# Mutating a nanobody against a Thermosipho RNA-binding protein

The starting design is a 115-residue nanobody that sets all three CDR loops against a tRNA synthetase RNA-binding protein from Thermosipho. The structures and binding effects described here are a model's educated guesses, and none has been measured.

Target: MRLDKFLKETRIIKRRTIAQQLAKNGKIIRNNIALKPASEIRSGDELELFLRSRFLKIRVLSEKEYEVIEEKKIWGG

Starting nanobody: QLQLVESGGGLVQAGGSMRLSCAASRNIIRYFVGWHRQAPGKQRELVAKILFVDTYYADSVKGRFTISRDNTKNTVYLQMNSLKVEDTAVYYCAAEGIVTNAVYWGQGTQVTVSS

Predicted structure:
């Protein structure tokens, strides 16, 4: 499933355009690699998301489900 | 835990160009990485920094210096063009973890711009 669609469908990111912008800006990382909006994600993937004011690490469980591994407040630097 | 090693400094004539490298011992994709410089008798000042795709430059170097990053080599570069005598300084690489807030410094590399 596309990364940008997954983020919208799980409601991690309310708008798909915002999810696309985050990915284009290198703020969504898997295995030390910045993902693109169209990157394919799969069950078992661990994603790091650098949102405006927080860091979120998740494990993908399915196309619509995830598990929060870590969450921390960060500066918007 | 994170080691930074600067290289590429030396002597260059005014108007010339030089590229500095900052090699990190680990992946740095999650770090603010920047260059600071300190001239004799002056305070250390931020020159440029990069995080993800975003860059920042001090006004004194805008249009002349370019910071870039190669995450596959864990290396950050500072391309310095149109060098001036006032750019003479020791240049330090610094990395600040955006999750951990840990700060690491290199030992510095001398840049000398002669007229």
């Amino acid at each position: 499933m596309r990364l940008d669609k997954f983020l919208k469908e799980t409601r991690i990111i309310k708008r798909r355009t915002i999810a696309q912008q985050l990915a284009k800006n290198g703020k969504i990382i898997r295995n030390n690699i910045a993902l693109k909006p169209a990157s394919e994600i799969r069950s078992g993937d661990e994603l790091e998301l650098f949102l405006r004011s927080r860091f979120l690490k998740i494990r993908v469980l399915s196309e619509k489900e995830y598990e929060v591994i870590e969450e921390k407040k960060i500066w918007g630097g | 835990q994170l080691q930074l090693v600067e290289s590429g400094g030396g002597l260059v004539q005014a108007g010339g160009s030089m590229r500095l490298s900052c090699a990190a011992s680990r992946n740095i994709i999650r770090y603010f990485v920047g260059w600071h410089r300190q001239a004799p008798g002056k305070q250390r000042e931020l020159v440029a920094k990069i995080l993800f795709v975003d860059t920042y430059y001090a006004d004194s170097v805008k249009g002349r210096f370019t910071i870039s990053r190669d995450n596959t080599k864990n290396t950050v570069y500072l391309q310095m063009n149109s060098l001036k005598v006032e750019d003479t300084a020791v240049y330090y690489c610094a990395a600040e973890g955006i999750v951990t807030n840990a700060v690491y410094w290199g030992q510095g590399t001398q840049v000398t711009v002669s007229s």

Numbering is sequential along each chain, with no antibody scheme. In CDR1, Arg30 forms a salt bridge with target Glu48, and Phe32 rests on target Trp75. Phe52 of CDR2 joins Ile98 and Val99 of CDR3 around target Phe50. Each mutant is made from and compared with the parent sequence, meaning the best design so far.

## The loops around target Glu48 and Phe50

Mutating arginine 30 to histidine lowers predicted affinity. Besides its salt bridge, the arginine hydrogen bonds to target Asn32 and lies against target Ile29 and Phe50. A shorter, mostly neutral histidine may not cover all of that here, though the mutant has no reliable pose to check.

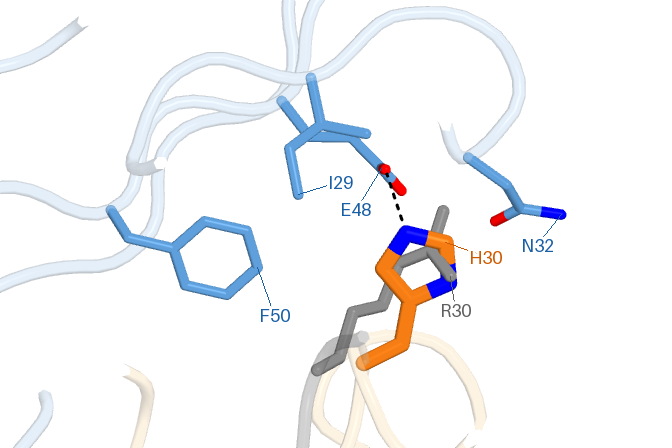
Arginine 30 to histidine, with the old side chain in gray, the new one in orange, and target Ile29, Asn32, Glu48 and Phe50 in blue. Throughout, dashed lines are the polar contacts of just the one model drawn; the description keeps to bonds found in a majority of the models.

Valine 53 to leucine, together with isoleucine 98 to leucine, leaves predicted affinity about the same. Position 53 still touches target Asn25 and position 98 still touches target Phe50, as one might expect of conservative swaps. The parent sequence stays.

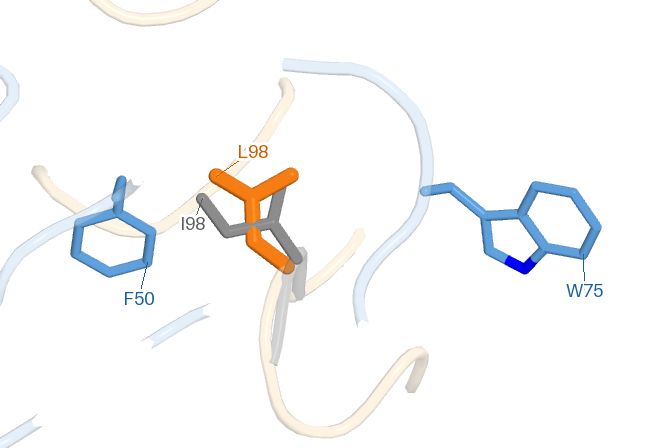
Isoleucine 98 to leucine, beside target Phe50 and Trp75.

Pairing arginine 30 to histidine with glycine 97 to histidine is computed to be roughly neutral, and neither is kept. His30 hydrogen bonds to target Glu48 and touches Phe50, while binder Ile98 gains target Phe55 and binder Phe52 loses target Gly26. Since His30 alone is unfavorable, His97 seems to compensate, perhaps through loop shape, as it makes no lasting target contact.

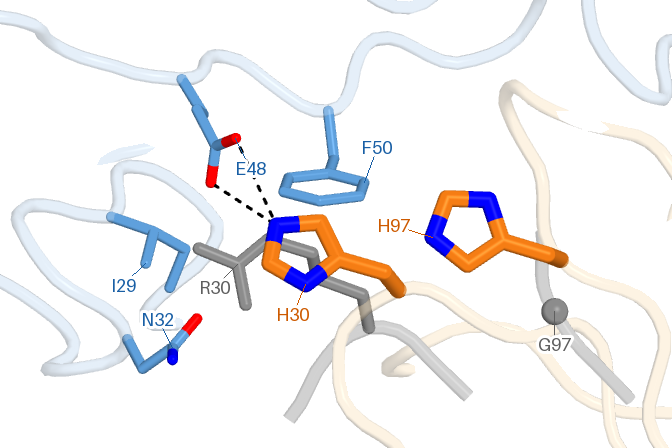
Arginine 30 to histidine and glycine 97 to histidine, with target Ile29, Asn32, Glu48 and Phe50.

With phenylalanine 52 to isoleucine, predicted affinity is higher, and this mutant becomes the parent sequence. Isoleucine keeps target Lys27 and Phe50 but gives up Gly26. Binder Leu51 now reaches target Phe50 and Trp75, and binder Asp54 also reaches Trp75, although Arg30 leaves Phe50. The smaller side chain probably lets the rest of CDR2 settle onto these aromatic rings.

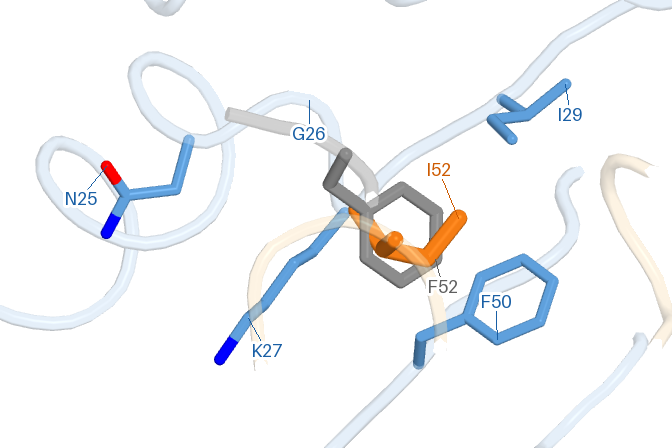
Phenylalanine 52 to isoleucine, near target Gly26, Lys27 and Phe50.

## The polar rim: target Lys72, Glu48 and Lys27

Changing phenylalanine 32 to asparagine and asparagine 101 to tryptophan is computed to be strongly unfavorable, with no dependable pose. In the parent sequence, Phe32 covers target Ile74 and Trp75, whereas Asn101 only grazes target Lys72. Lost hydrophobic packing is a plausible cause, but the bulky tryptophan could also contribute.

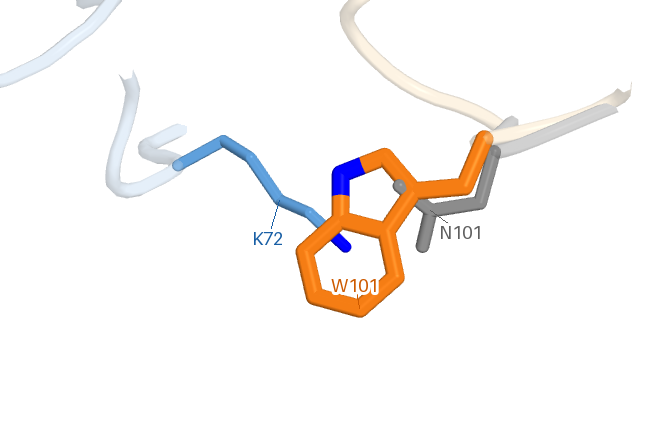
Asparagine 101 to tryptophan, overlaid on the parent pose beside target Lys72.

Predicted affinity is much lower for arginine 30 to tyrosine. The arginine pairs with target Glu48 and hydrogen bonds to target Asn32, while the mutant cannot be placed with confidence. Tyrosine cannot form the salt bridge, and its large ring may fit this polar spot poorly.

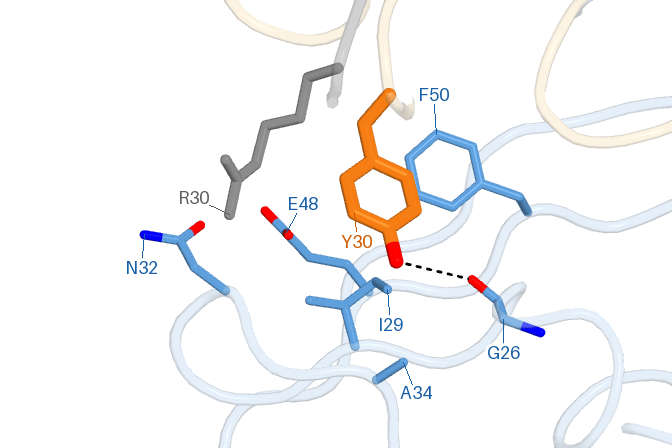
Arginine 30 to tyrosine, among target Ile29, Asn32, Glu48 and Phe50.

Asparagine 101 to leucine gives lower predicted affinity. Both side chains merely brush target Lys72, so the contacts do not explain the drop.

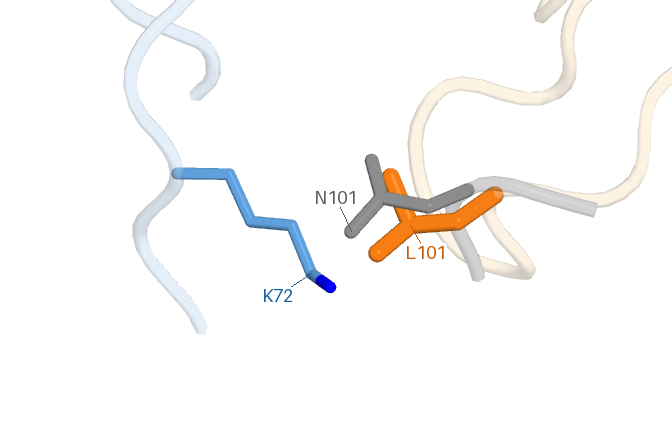
Asparagine 101 to leucine, next to target Lys72.

The mutation of aspartate 54 to isoleucine is computed to be very unfavorable. Asp54 forms a salt bridge with target Lys27 and leans on target Trp75. No trustworthy pose emerges with isoleucine, which suggests that a hydrophobic side chain cannot stand in for the charge pair.

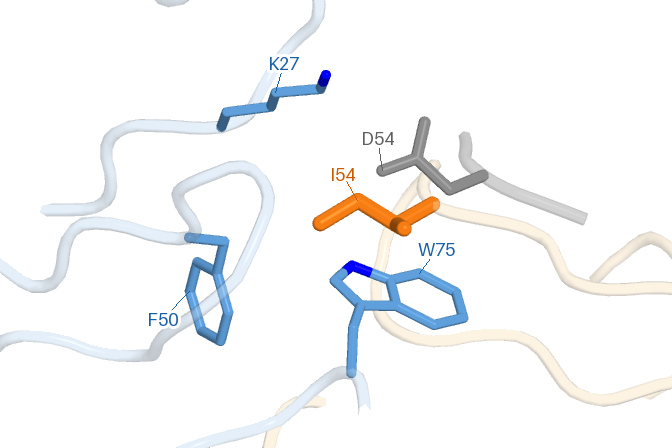
Aspartate 54 to isoleucine, with target Lys27, Phe50 and Trp75.

Arginine 30 to histidine, now made alongside Ile52, raises predicted affinity and is carried forward. Histidine trades the salt bridge to target Glu48 for a hydrogen bond, lets go of target Asn32 and picks up target Phe55. The same mutation is unfavorable in the starting design, which differs only at position 52. Perhaps the arginine, already off target Phe50 in this background, has less to lose. A mutation's effect can reverse when the surrounding packing changes.

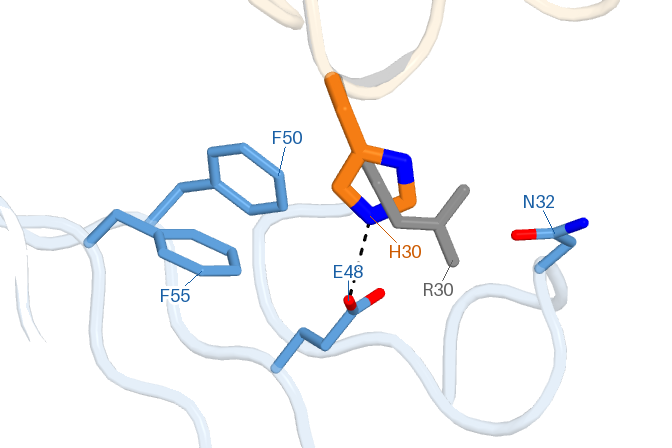
Arginine 30 to histidine, with target Asn32, Glu48, Phe50 and Phe55.

## CDR1 against target Trp75 and Ile29

For phenylalanine 32 to tryptophan, predicted affinity is far lower. The tryptophan hydrogen bonds to the backbone of target Trp75 and touches Trp75 and Gly76, but leaves Ile74. Binder His30 gains target Phe50, yet binder Lys49 and Leu51 both lose Trp75, and Val99 loses target Glu70. The larger ring seems to disturb more packing than its hydrogen bond repays.

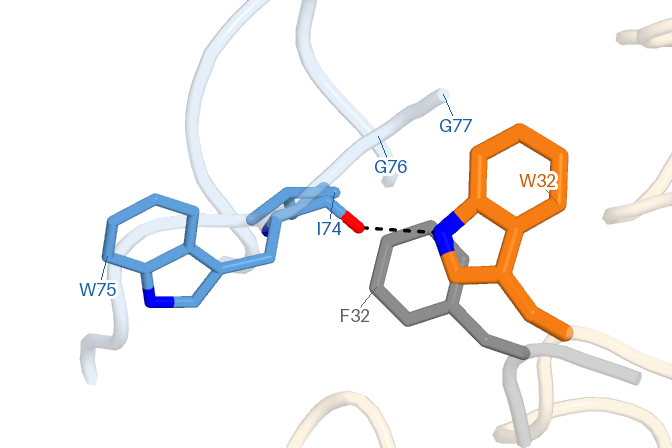
Phenylalanine 32 to tryptophan, against target Ile74, Trp75, Gly76 and Gly77.

Combining binder isoleucine 29 to tyrosine with asparagine 101 to glutamate sharply lowers predicted affinity. The isoleucine sits against the target's Ile29, Asn32 and Phe50, where tyrosine may be too large. Glutamate could in principle pair with target Lys72, but the pose is too uncertain to tell, and the two effects cannot be separated.

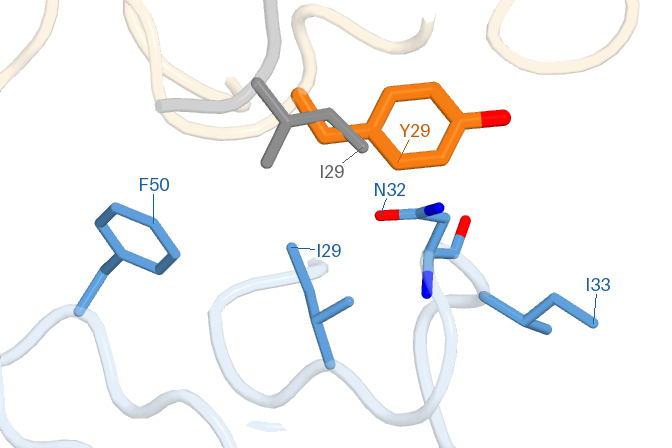
Binder isoleucine 29 to tyrosine, near target Ile29, Asn32, Ile33 and Phe50.

Phenylalanine 32 to methionine is computed to be unfavorable. Methionine holds target Trp75 but misses Ile74, and binder His30 loses target Phe55. A flexible chain probably fills this site less well than a flat phenyl ring.

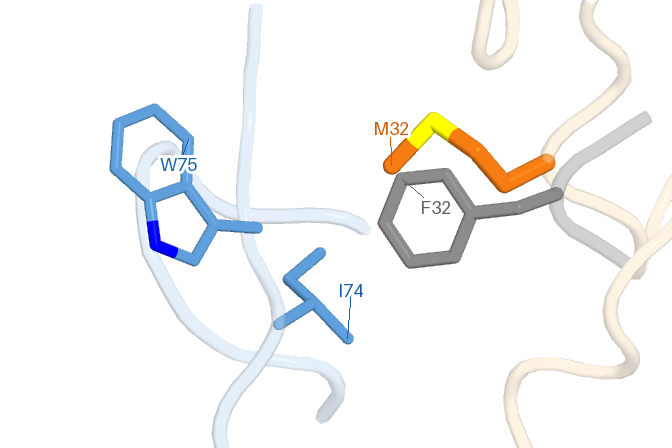
Phenylalanine 32 to methionine, beside target Ile74 and Trp75.

## The strands bearing target Phe50, Phe55 and Lys72

A mutant carrying leucine 51 to glycine and isoleucine 98 to leucine has much lower predicted affinity and no reliable pose. Leu51 spans target Phe50 and Trp75, while Ile98 touches target Phe50, Phe55 and Ile74. Leu98 is tolerated in an earlier pairing, so removing the side chain at 51 is the likelier cause, though it is not tested alone.

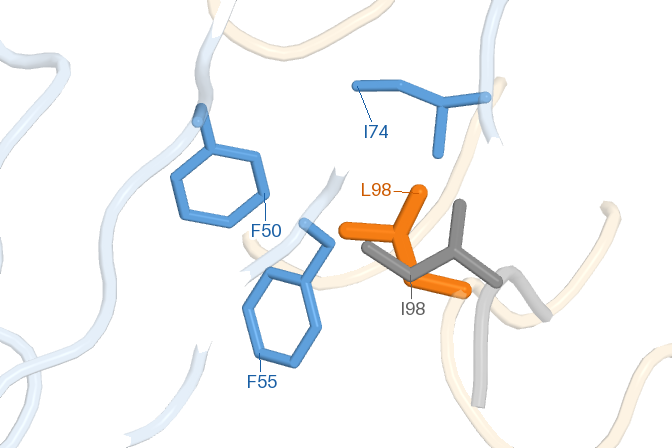
Isoleucine 98 to leucine, overlaid on the parent pose with target Phe50, Phe55 and Ile74.

Glycine 97 to histidine plus valine 99 to threonine is computed to be favorable, and both enter the parent sequence. Threonine keeps valine's contacts with target Phe55 and Glu70, and a backbone hydrogen bond to target Lys72, present in the starting design, returns. Meanwhile, binder His30 loses Phe55 and Ile98 loses target Ile74. His97 again has no steady partner. It may stiffen the loop, or threonine may suit its charged neighbors, but neither can be credited alone.

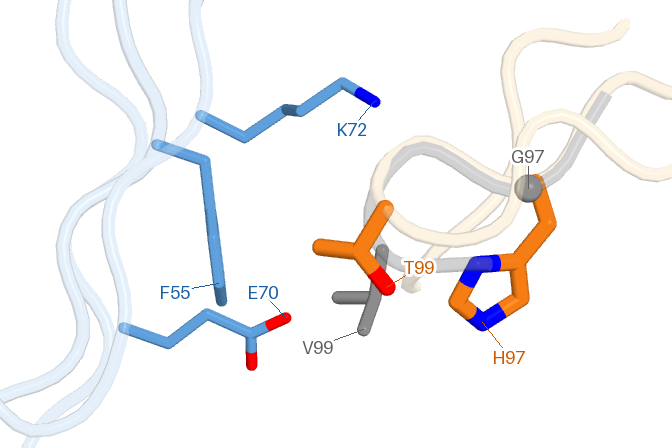
Valine 99 to threonine and glycine 97 to histidine, with target Phe55, Glu70 and Lys72.

Predicted affinity falls far lower with histidine 30 to tryptophan and leucine 51 to tryptophan. These replace a hydrogen bond partner of target Glu48 and a leucine fitted against target Phe50 and Trp75. Either large ring might crowd the interface, but there is no convincing pose to show which.

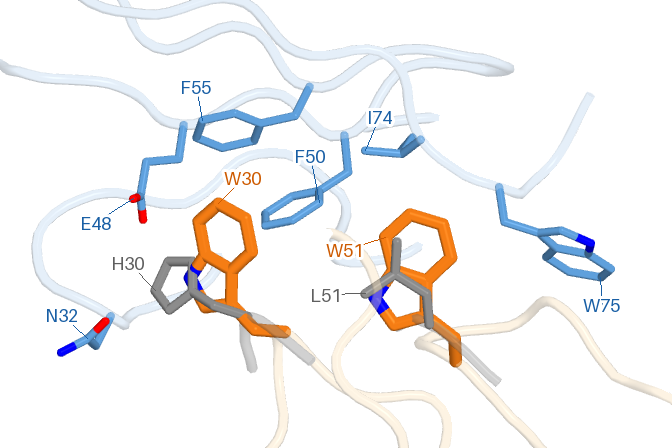
Histidine 30 to tryptophan and leucine 51 to tryptophan, around target Glu48, Phe50, Phe55 and Trp75.

Trimming isoleucine 98 to valine leaves predicted affinity essentially unchanged, so the parent sequence stays. Valine keeps target Phe50 but no longer reaches Phe55, and binder Ile29 loses target Asn32. Phe50 may be the contact that matters most for position 98.

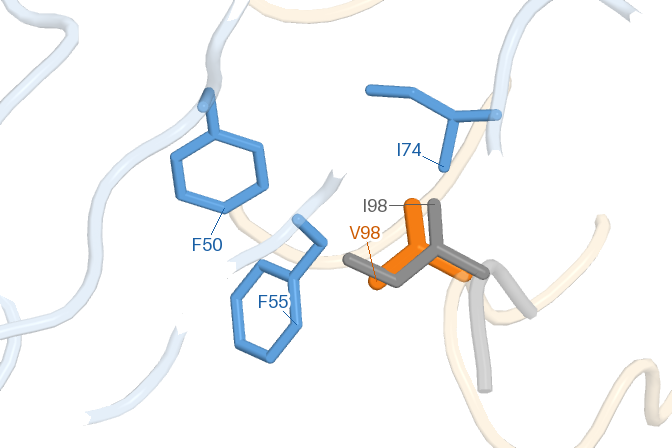
Isoleucine 98 to valine, near target Phe50, Phe55 and Ile74.

## The whole interface

The best design overall is: QLQLVESGGGLVQAGGSMRLSCAASRNIIHYFVGWHRQAPGKQRELVAKILIVDTYYADSVKGRFTISRDNTKNTVYLQMNSLKVEDTAVYYCAAEHITTNAVYWGQGTQVTVSS

It differs from the start by His30, Ile52, His97 and Thr99. Its predicted affinity is much higher, and its interface is modelled with moderate confidence.

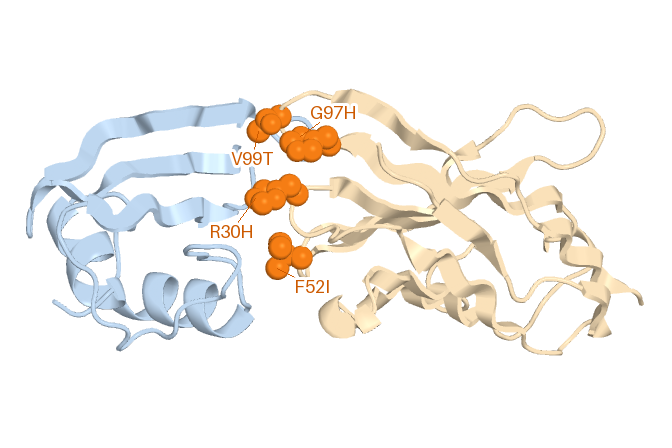
The final complex, with the target in pale blue, the nanobody in pale orange, and side chains that differ from the start as orange spheres.

The predictions favor moderately sized hydrophobic side chains over the target's aromatic patch. Binder Leu51, Ile52 and Ile98 cover target Phe50, with some tolerance for other aliphatic residues at 98. Binder Phe32, Lys49, Leu51 and Tyr56 surround target Trp75, and phenylalanine is preferred at 32 over both methionine and tryptophan.

Around that patch, they favor matched polar partners: Asp54 for target Lys27 and, once Ile52 is present, His30 for target Glu48. In CDR3 they favor His97 and Thr99 as a pair, with a backbone hydrogen bond from position 99 to target Lys72. They argue against a hydrophobic replacement for binder Asp54 or Asn101 and against large aromatic rings at 30. On the weaker evidence of double mutants, they also disfavor tyrosine at 29 and either glycine or tryptophan at 51.